# Tuning a nanobody against TusB

A tyrosine on a helix of TusB, a bacterial sulfurtransferase complex subunit, marks the site for this nanobody. Hydrophobic side chains follow it along the helix, and a strand near the target's C-terminus offers its backbone for hydrogen bonding. All structures here are modeled, so every effect on binding is a prediction, not a measurement.

Target sequence: MAMLHIVNKSPFERVAFESCLNHASAGDSILMIEDAAVGAVKNTRFSESIEAALKDKSVYVLSGDLAARGLSEDRIITGVTAVDYAGFVDLTVDNDTTQSWL

Starting nanobody: QVQLQESGGGLVQAGGSLRLSCAKSGRTFSSLWMGWFRQAPGKEREFVAAILLIGDARNYADSVKGRFTILRDKGMNTAYLQMNSLEPEDTAVYYCAALARLGRGGILKLFWGQGTQVTVSS

This is the structural model for those sequences.
Amino acid sequence: MAMLHIVNKSPFERVAFESCLNHASAGDSILMIEDAAVGAVKNTRFSESIEAALKDKSVYVLSGDLAARGLSEDRIITGVTAVDYAGFVDLTVDNDTTQSWL
Amino acid sequence: QVQLQESGGGLVQAGGSLRLSCAKSGRTFSSLWMGWFRQAPGKEREFVAAILLIGDARNYADSVKGRFTILRDKGMNTAYLQMNSLEPEDTAVYYCAALARLGRGGILKLFWGQGTQVTVSS
Repeated sequence: MAMLHIVNKSPFERVAFESCLNHASAGDSILMIEDAAVGAVKNTRFSESIEAALKDKSVYVLSGDLAARGLSEDRIITGVTAVDYAGFVDLTVDNDTTQSWL
Repeated sequence: QVQLQESGGGLVQAGGSLRLSCAKSGRTFSSLWMGWFRQAPGKEREFVAAILLIGDARNYADSVKGRFTILRDKGMNTAYLQMNSLEPEDTAVYYCAALARLGRGGILKLFWGQGTQVTVSS
């Protein structure tokens, strides 16, 4: 059964996000909320980790947290999907289990 | 097991107001969010409003912005939905939902209430 992983800390400040990526399995979903949204930005030292995850996982970012940080969707890594709160809740409904990395 | 119980539904005339309550019971630890969904006859369940219990972030469906307000108590065991300027299109069963921690290790599960009927007459 696929798992949803939720991270809320910036990968540039905390190791929880990298731990999430190392524990996630093929077919899992990863959702970036709050400060973790900065991990979705193109051309950072973290971008390759997200691009690797996208090969076998689904990666999402909460659009409201991008907007709150002044980040437009055209700055986001190709393949990462921006979702609103309805999409966030749909992700938690579509997966039987959610792992928080908060 | 966490249980959610809605109250406050009923029949109201268009333009009227209702306040729904959702009480979380059982062993409760911090939740990531609490929120409200609704389902009208013959339609899919749709998002109405949610509050992230850390940071007090609030989000609303476009169809209810400016009319509905989501609130919570300080104990984080109750969420409220204040519904003003009700329209017949708001008629639905309203469900409370919470993403709540089951125990150690960071696992969260989604819990749903039984639903409460809101009927807005013209």

Numbering runs sequentially along each chain, without an antibody scheme. Initially, the binder's CDR1, CDR2 and framework cover the target's helix around Y85, F88 and V89, while CDR3 reaches T92 and V93 and follows D96 through S100. Each round tests one binder change against the baseline, the best design so far.

## Round 1: G105R

The binder's G105, in CDR3, hydrogen-bonds through its backbone to the target's Q99. Within the binder, the G105R change does not appreciably alter predicted affinity, and the baseline stays. Arginine keeps the backbone bond, but its side chain finds no partner, which probably explains the lack of effect.

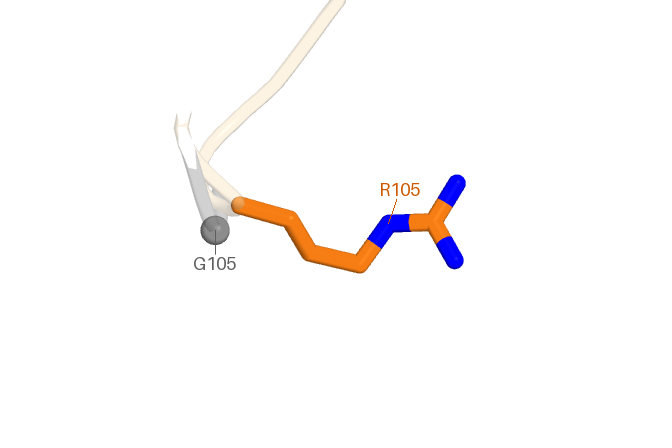
G105R, with no target residue near enough to draw; close-ups show the old side chain in gray, the new one in orange and target residues in blue. Only one of the repeated predictions is pictured each time, with dashes for its possible hydrogen bonds; some don't hold up in repeat predictions, and the text doesn't count them.

## Round 2: I107L

Further along CDR3, I107 rests against the target's T97. With I107L, predicted binding stays put, so isoleucine remains. Leucine touches the same threonine, suggesting that this contact is indifferent to where the side chain branches.

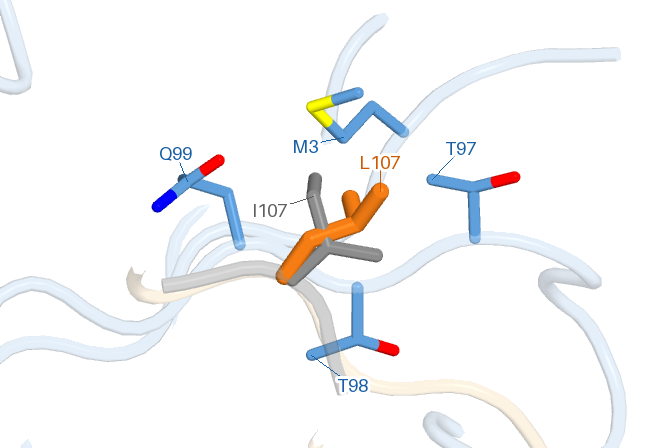
I107L beside the target's M3, T97, T98 and Q99.

## Round 3: L108D

L108 in CDR3 pairs its backbone with that of the target's T98 and lies against T98 and S100. Once L108D is made, the binder is expected to grip about as tightly as the baseline, which is retained.

Aspartate preserves both interactions with T98 and hydrogen-bonds to S100, including its backbone. Elsewhere, the binder's L99 reaches T98, while G105 loses its bond to Q99. The new polar bonds may only repay the cost of taking a charge out of water.

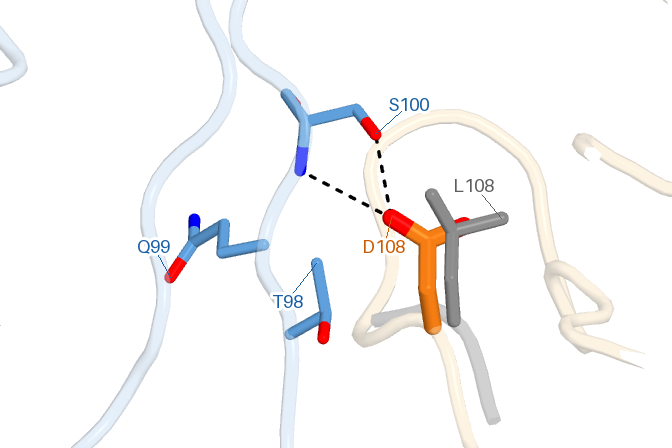
L108D with the target's T98, Q99 and S100.

## Round 4: L110F

The CDR3 residue L110 sits against the target's V93. The L110F variant's affinity is estimated to be lower than the baseline's, and it is set aside. Its position on the target cannot be modeled reliably, so there are no new contacts to read. The ring may be too bulky for the space beside the helix.

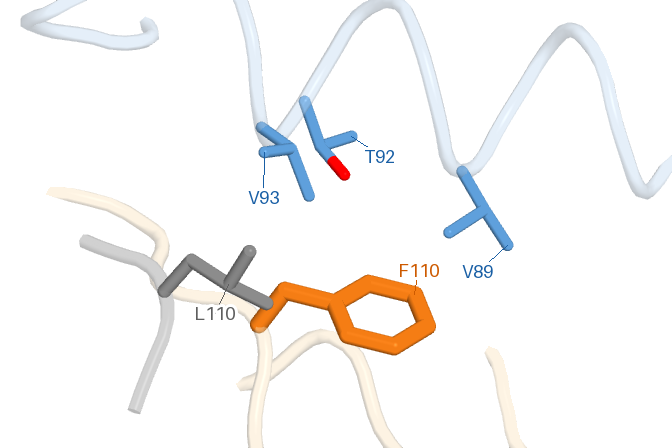
L110F near the target's V89, T92 and V93.

## Round 5: N59S

In CDR2, N59 touches the target's Y85. The N59S change increases predicted affinity and enters the baseline.

Serine still meets Y85 and adds a hydrogen bond to the backbone of the target's A86, although the binder's G105 loses its bond to Q99. A short side chain seems to place its polar tip at a better distance from the helix backbone.

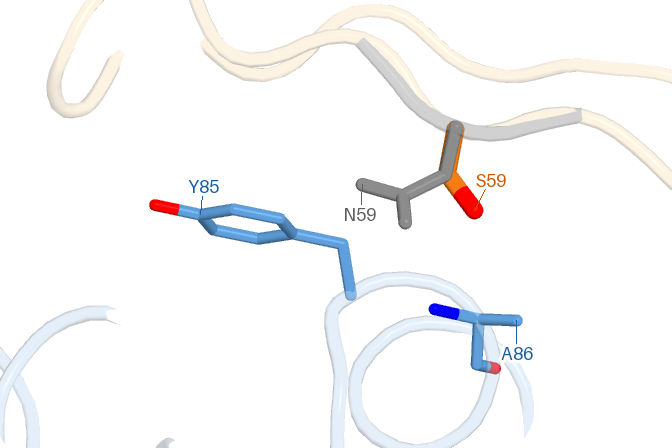
N59S with the target's Y85 and A86, the old binder superimposed on the new pose.

## Round 6: L32K

L32, in CDR1, leans on the target's F88. With L32K, predicted binding goes down sharply, so leucine stays. No dependable binding geometry emerges. A plausible cause is that lysine brings an unpaired charge to a hydrophobic patch.

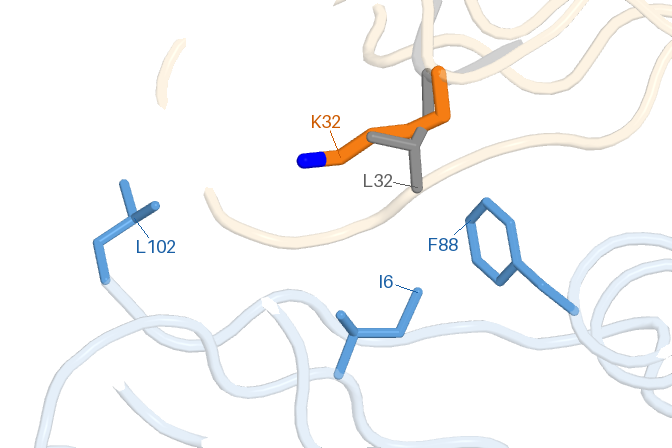
L32K near the target's I6, F88 and L102.

## Round 7: L110E

This change returns to CDR3's L110 and its contact with the target's V93. Once L110E is made, the binder is expected to grip far more loosely than the baseline, and the change is dropped. The modeled arrangement is too uncertain to interpret, but a carboxylate pressed against valine would give up water without gaining a partner.

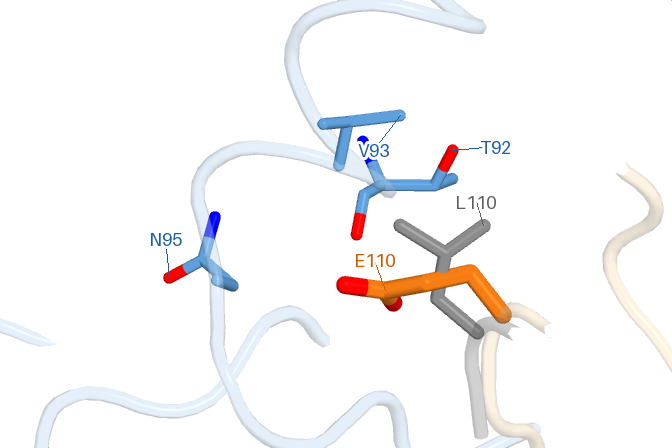
L110E near the target's T92, V93 and N95.

## Round 8: L108T

In the baseline, CDR3's L108 has both side-chain contact and a backbone pairing with the target's T98. The L108T variant's affinity is estimated to be lower, so leucine is kept.

Threonine maintains the pairing but trades the packing for a hydrogen bond to T98's backbone. The binder's G106 gains a bond to S100 and W112 reaches V93, while L32 leaves F88. Leucine and aspartate both pack against T98, so losing that fit may matter more than polarity does.

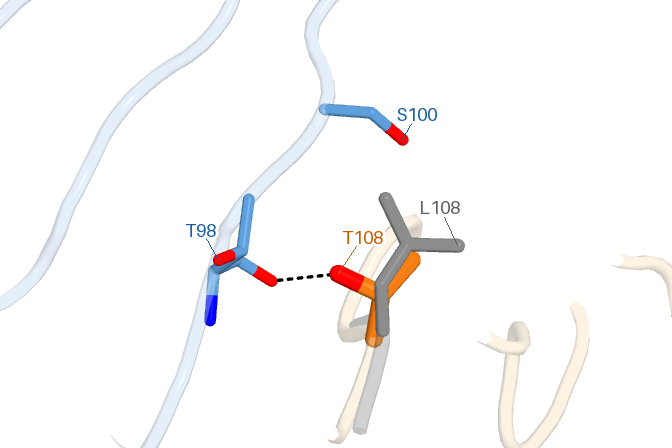
L108T with the target's T98 and S100.

## Round 9: G55H

G55 in CDR2 has no consistent contact with the target. The G55H change increases the binder's predicted affinity, and the baseline now carries N59S/G55H.

Histidine hydrogen-bonds to the target's D65 and settles against Y85. Its ring offers both a hydrogen-bond donor and a flat surface, which likely suits a spot where an acid neighbors an aromatic residue.

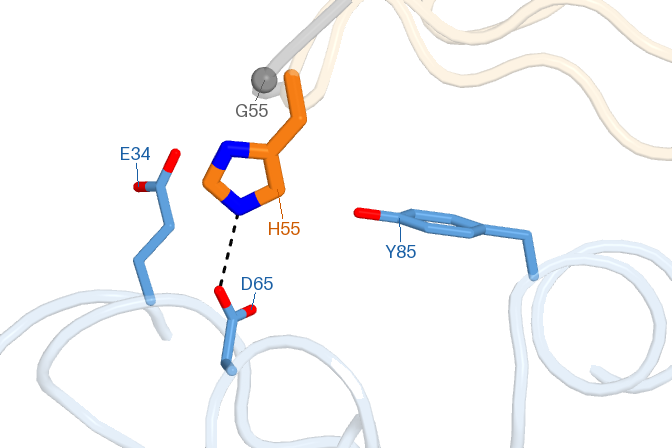
G55H with the target's E34, D65 and Y85.

## Round 10: L52V

CDR2's L52 now lies against the target's Y85 and F88. With L52V, predicted binding goes down, and the baseline is unchanged.

Valine still touches both rings, but the binder's I54 loses the target's I33 and F88, while L108 gains contact with S100. Leucine's extra length may help hold the neighboring part of CDR2 in place.

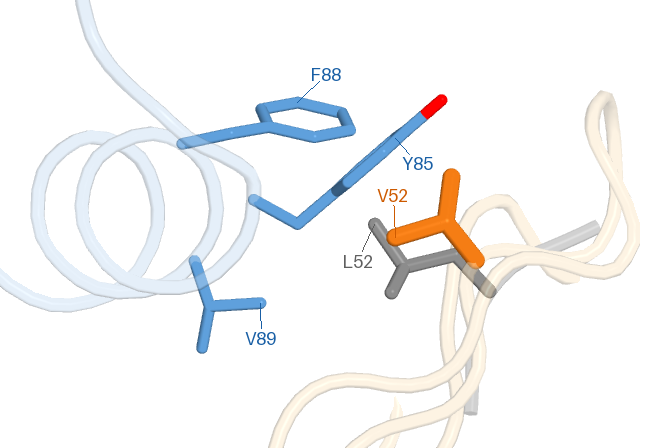
L52V with the target's Y85, F88 and V89.

## Round 11: S59Y

In the current model, CDR2's S59 rests on the target's Y85. Once S59Y is made, the binder is expected to grip more loosely, so serine remains.

Tyrosine touches both Y85 and A86, and the contacts alone do not explain the decline. Perhaps a large ring fits awkwardly this close to the helix.

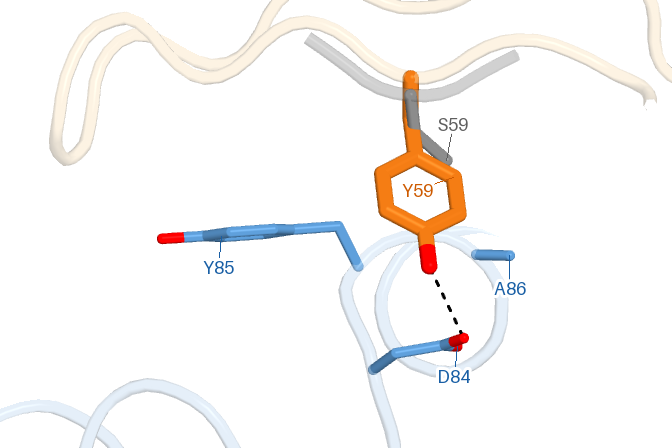
S59Y with the target's D84, Y85 and A86.

## Round 12: L110V

CDR3's L110 still contacts the target's V93. The L110V variant's affinity is estimated to be higher than the baseline's, and the change is carried forward with N59S/G55H.

Valine meets T92 as well as V93. The binder's framework residues F37 and W112 also reach V93, and L108 touches S100, while L32 leaves F88 and I107 leaves T97. A compact hydrophobic residue apparently lets the helix sit closer, which fits the poorer predictions for bulky phenylalanine and charged glutamate.

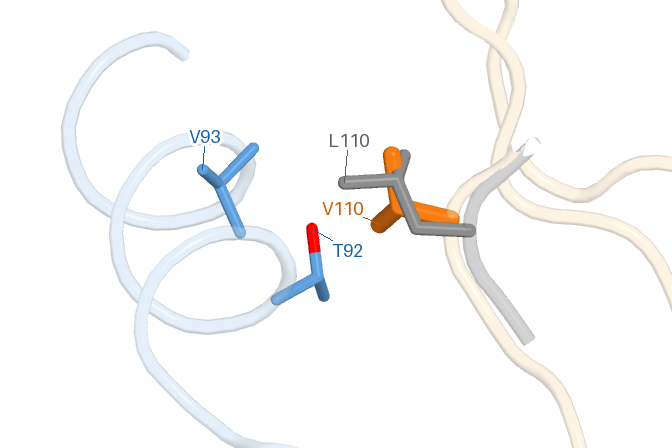
L110V with the target's T92 and V93.

## Round 13: A57T

A57 in CDR2 lies against the target's Y85. The A57T change decreases predicted affinity and is not kept.

Threonine holds the same contact, and the binder's H55 additionally touches E34. Neither observation accounts for the loss, though a branched side chain might crowd the tyrosine.

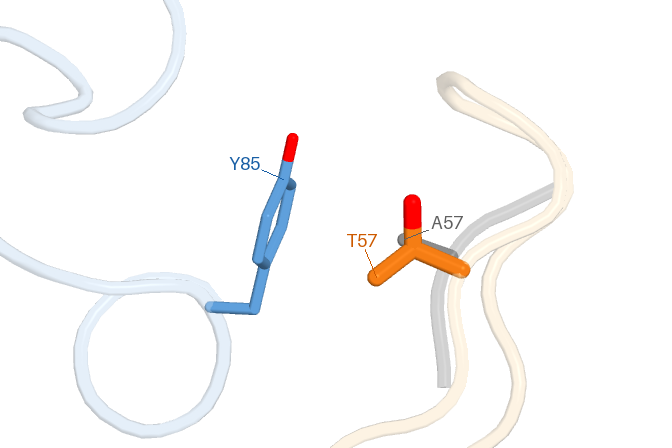
A57T beside the target's Y85.

## Round 14: W33R

W33 in CDR1 covers the target's V89 and V93 and hydrogen-bonds to T92. With W33R, predicted binding falls steeply, so tryptophan stays.

The variant cannot be placed on the target with any certainty. Arginine can donate hydrogen bonds, but it probably cannot replace the broad indole surface, and its charge would face hydrophobic side chains.

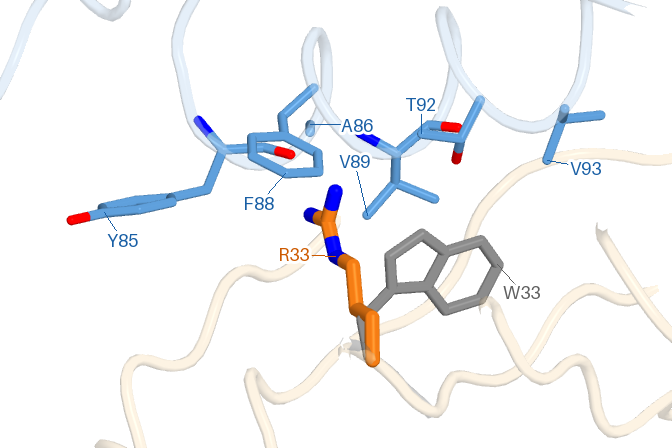
W33R superimposed on the earlier design's pose, with the target's Y85, A86, F88, V89, T92 and V93.

## Round 15: S59G

In this baseline, CDR2's S59 touches the target's Y85 and hydrogen-bonds to the A86 backbone. Once S59G is made, the binder is expected to grip more loosely, and the change is discarded.

Glycine only grazes Y85 and has no hydroxyl for A86. The binder's I54 loses I33 and F88, and H55 loses its D65 bond while gaining contact with E34. Small size alone seems insufficient: serine's hydroxyl may help anchor the loop.

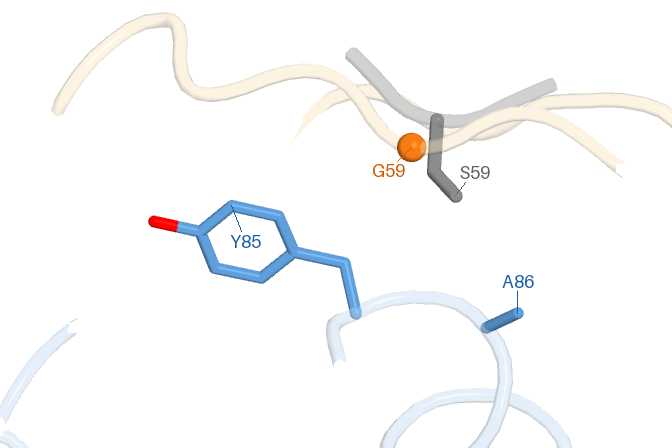
S59G with the target's Y85 and A86.

## Round 16: G106S

G106 in CDR3 uses its backbone to hydrogen-bond with the target's Q99 and with the backbone of S100. The G106S variant's affinity is estimated to be close to the baseline's, so glycine is retained.

Serine bonds to both residues and also lies against S100, while the binder's I107 regains T97. The preserved backbone pairing may matter more than these additions.

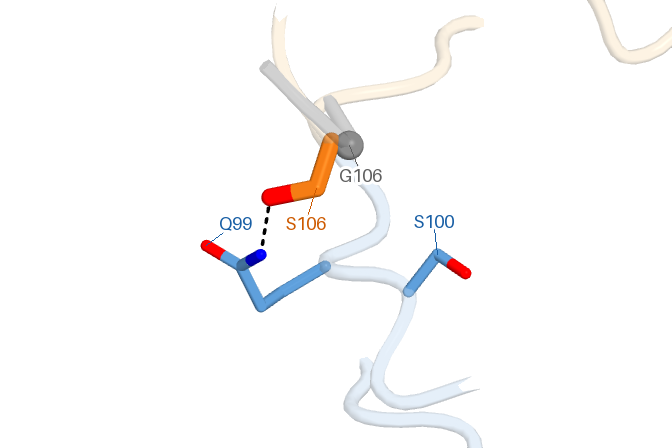
G106S with the target's Q99 and S100.

## Round 17: H55R

CDR2's H55 hydrogen-bonds to the target's D65 and rests against Y85. The H55R change decreases predicted affinity, leaving the baseline as it is.

Arginine forms salt bridges with E34 and D65 and hydrogen-bonds to Y85, but no longer packs against that ring. Exposed salt bridges often contribute little, and here they may not repay the lost packing and the cost of ordering a flexible side chain.

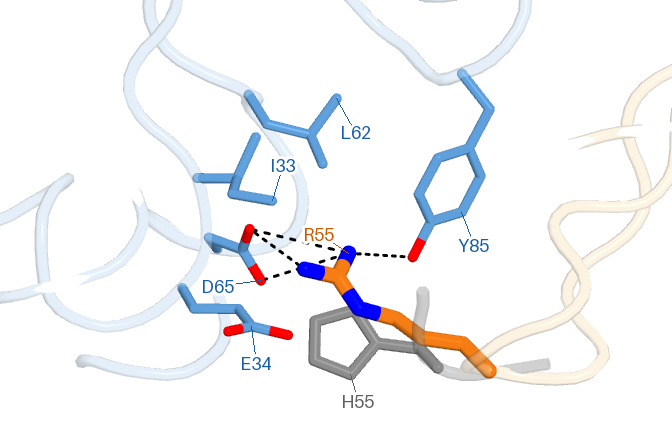
H55R with the target's I33, E34, L62, D65 and Y85.

## Round 18: H55E

Again the change replaces H55, which links CDR2 to the target's D65 and Y85. With H55E, predicted binding goes down, and histidine stays.

Glutamate makes neither of those contacts and puts a negative charge close to D65, which likely repels it. The binder's S59 also loses its bond to the A86 backbone.

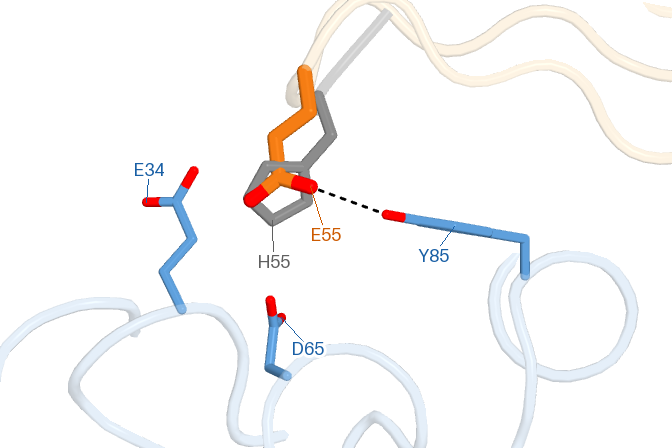
H55E with the target's E34, D65 and Y85.

## What the predictions favor

The best design carries G55H/N59S/L110V. Its predicted binding is far better than that of the starting nanobody, and its interface is modeled with confidence.

Final nanobody: QVQLQESGGGLVQAGGSLRLSCAKSGRTFSSLWMGWFRQAPGKEREFVAAILLIHDARSYADSVKGRFTILRDKGMNTAYLQMNSLEPEDTAVYYCAALARLGRGGILKVFWGQGTQVTVSS

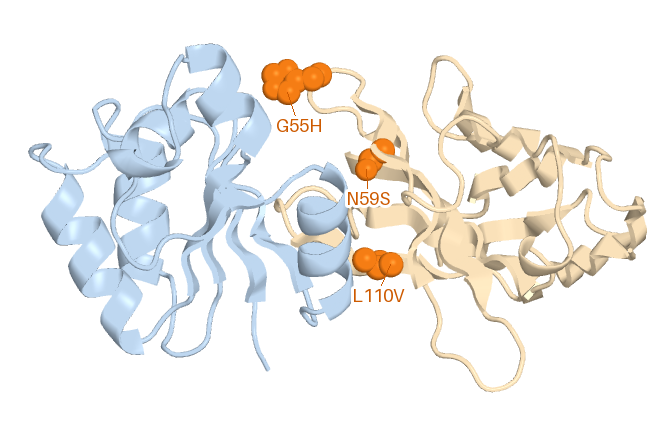
The final complex, with the target in pale blue, the binder in pale orange and side chains that differ from the start as orange spheres.

Around the target's Y85, the predictions favor a closely fitted CDR2: leucine at binder position 52, alanine at 57, serine at 59 to reach the A86 backbone, and histidine at 55 to engage both Y85 and D65. Shortening L52, enlarging A57, or replacing S59 with tyrosine or glycine is disfavored, as is either arginine or glutamate at 55.

The target's F88, V89, T92 and V93 call for largely hydrophobic cover. The binder's W33 and compact V110 supply it, supported by framework residues F37, F47 and W112, while L32 ends up against the target's nearby L102. The largest predicted losses come from charges at binder positions 32, 33 and 110, and phenylalanine at 110 is also best avoided.

Along the target's T98 to S100, the models favor preserving the backbone pairing made by binder positions 106 and 108, with a side chain at 108 that packs against T98. The changes tried at 105 through 107 are tolerated, but bring no clear predicted gain.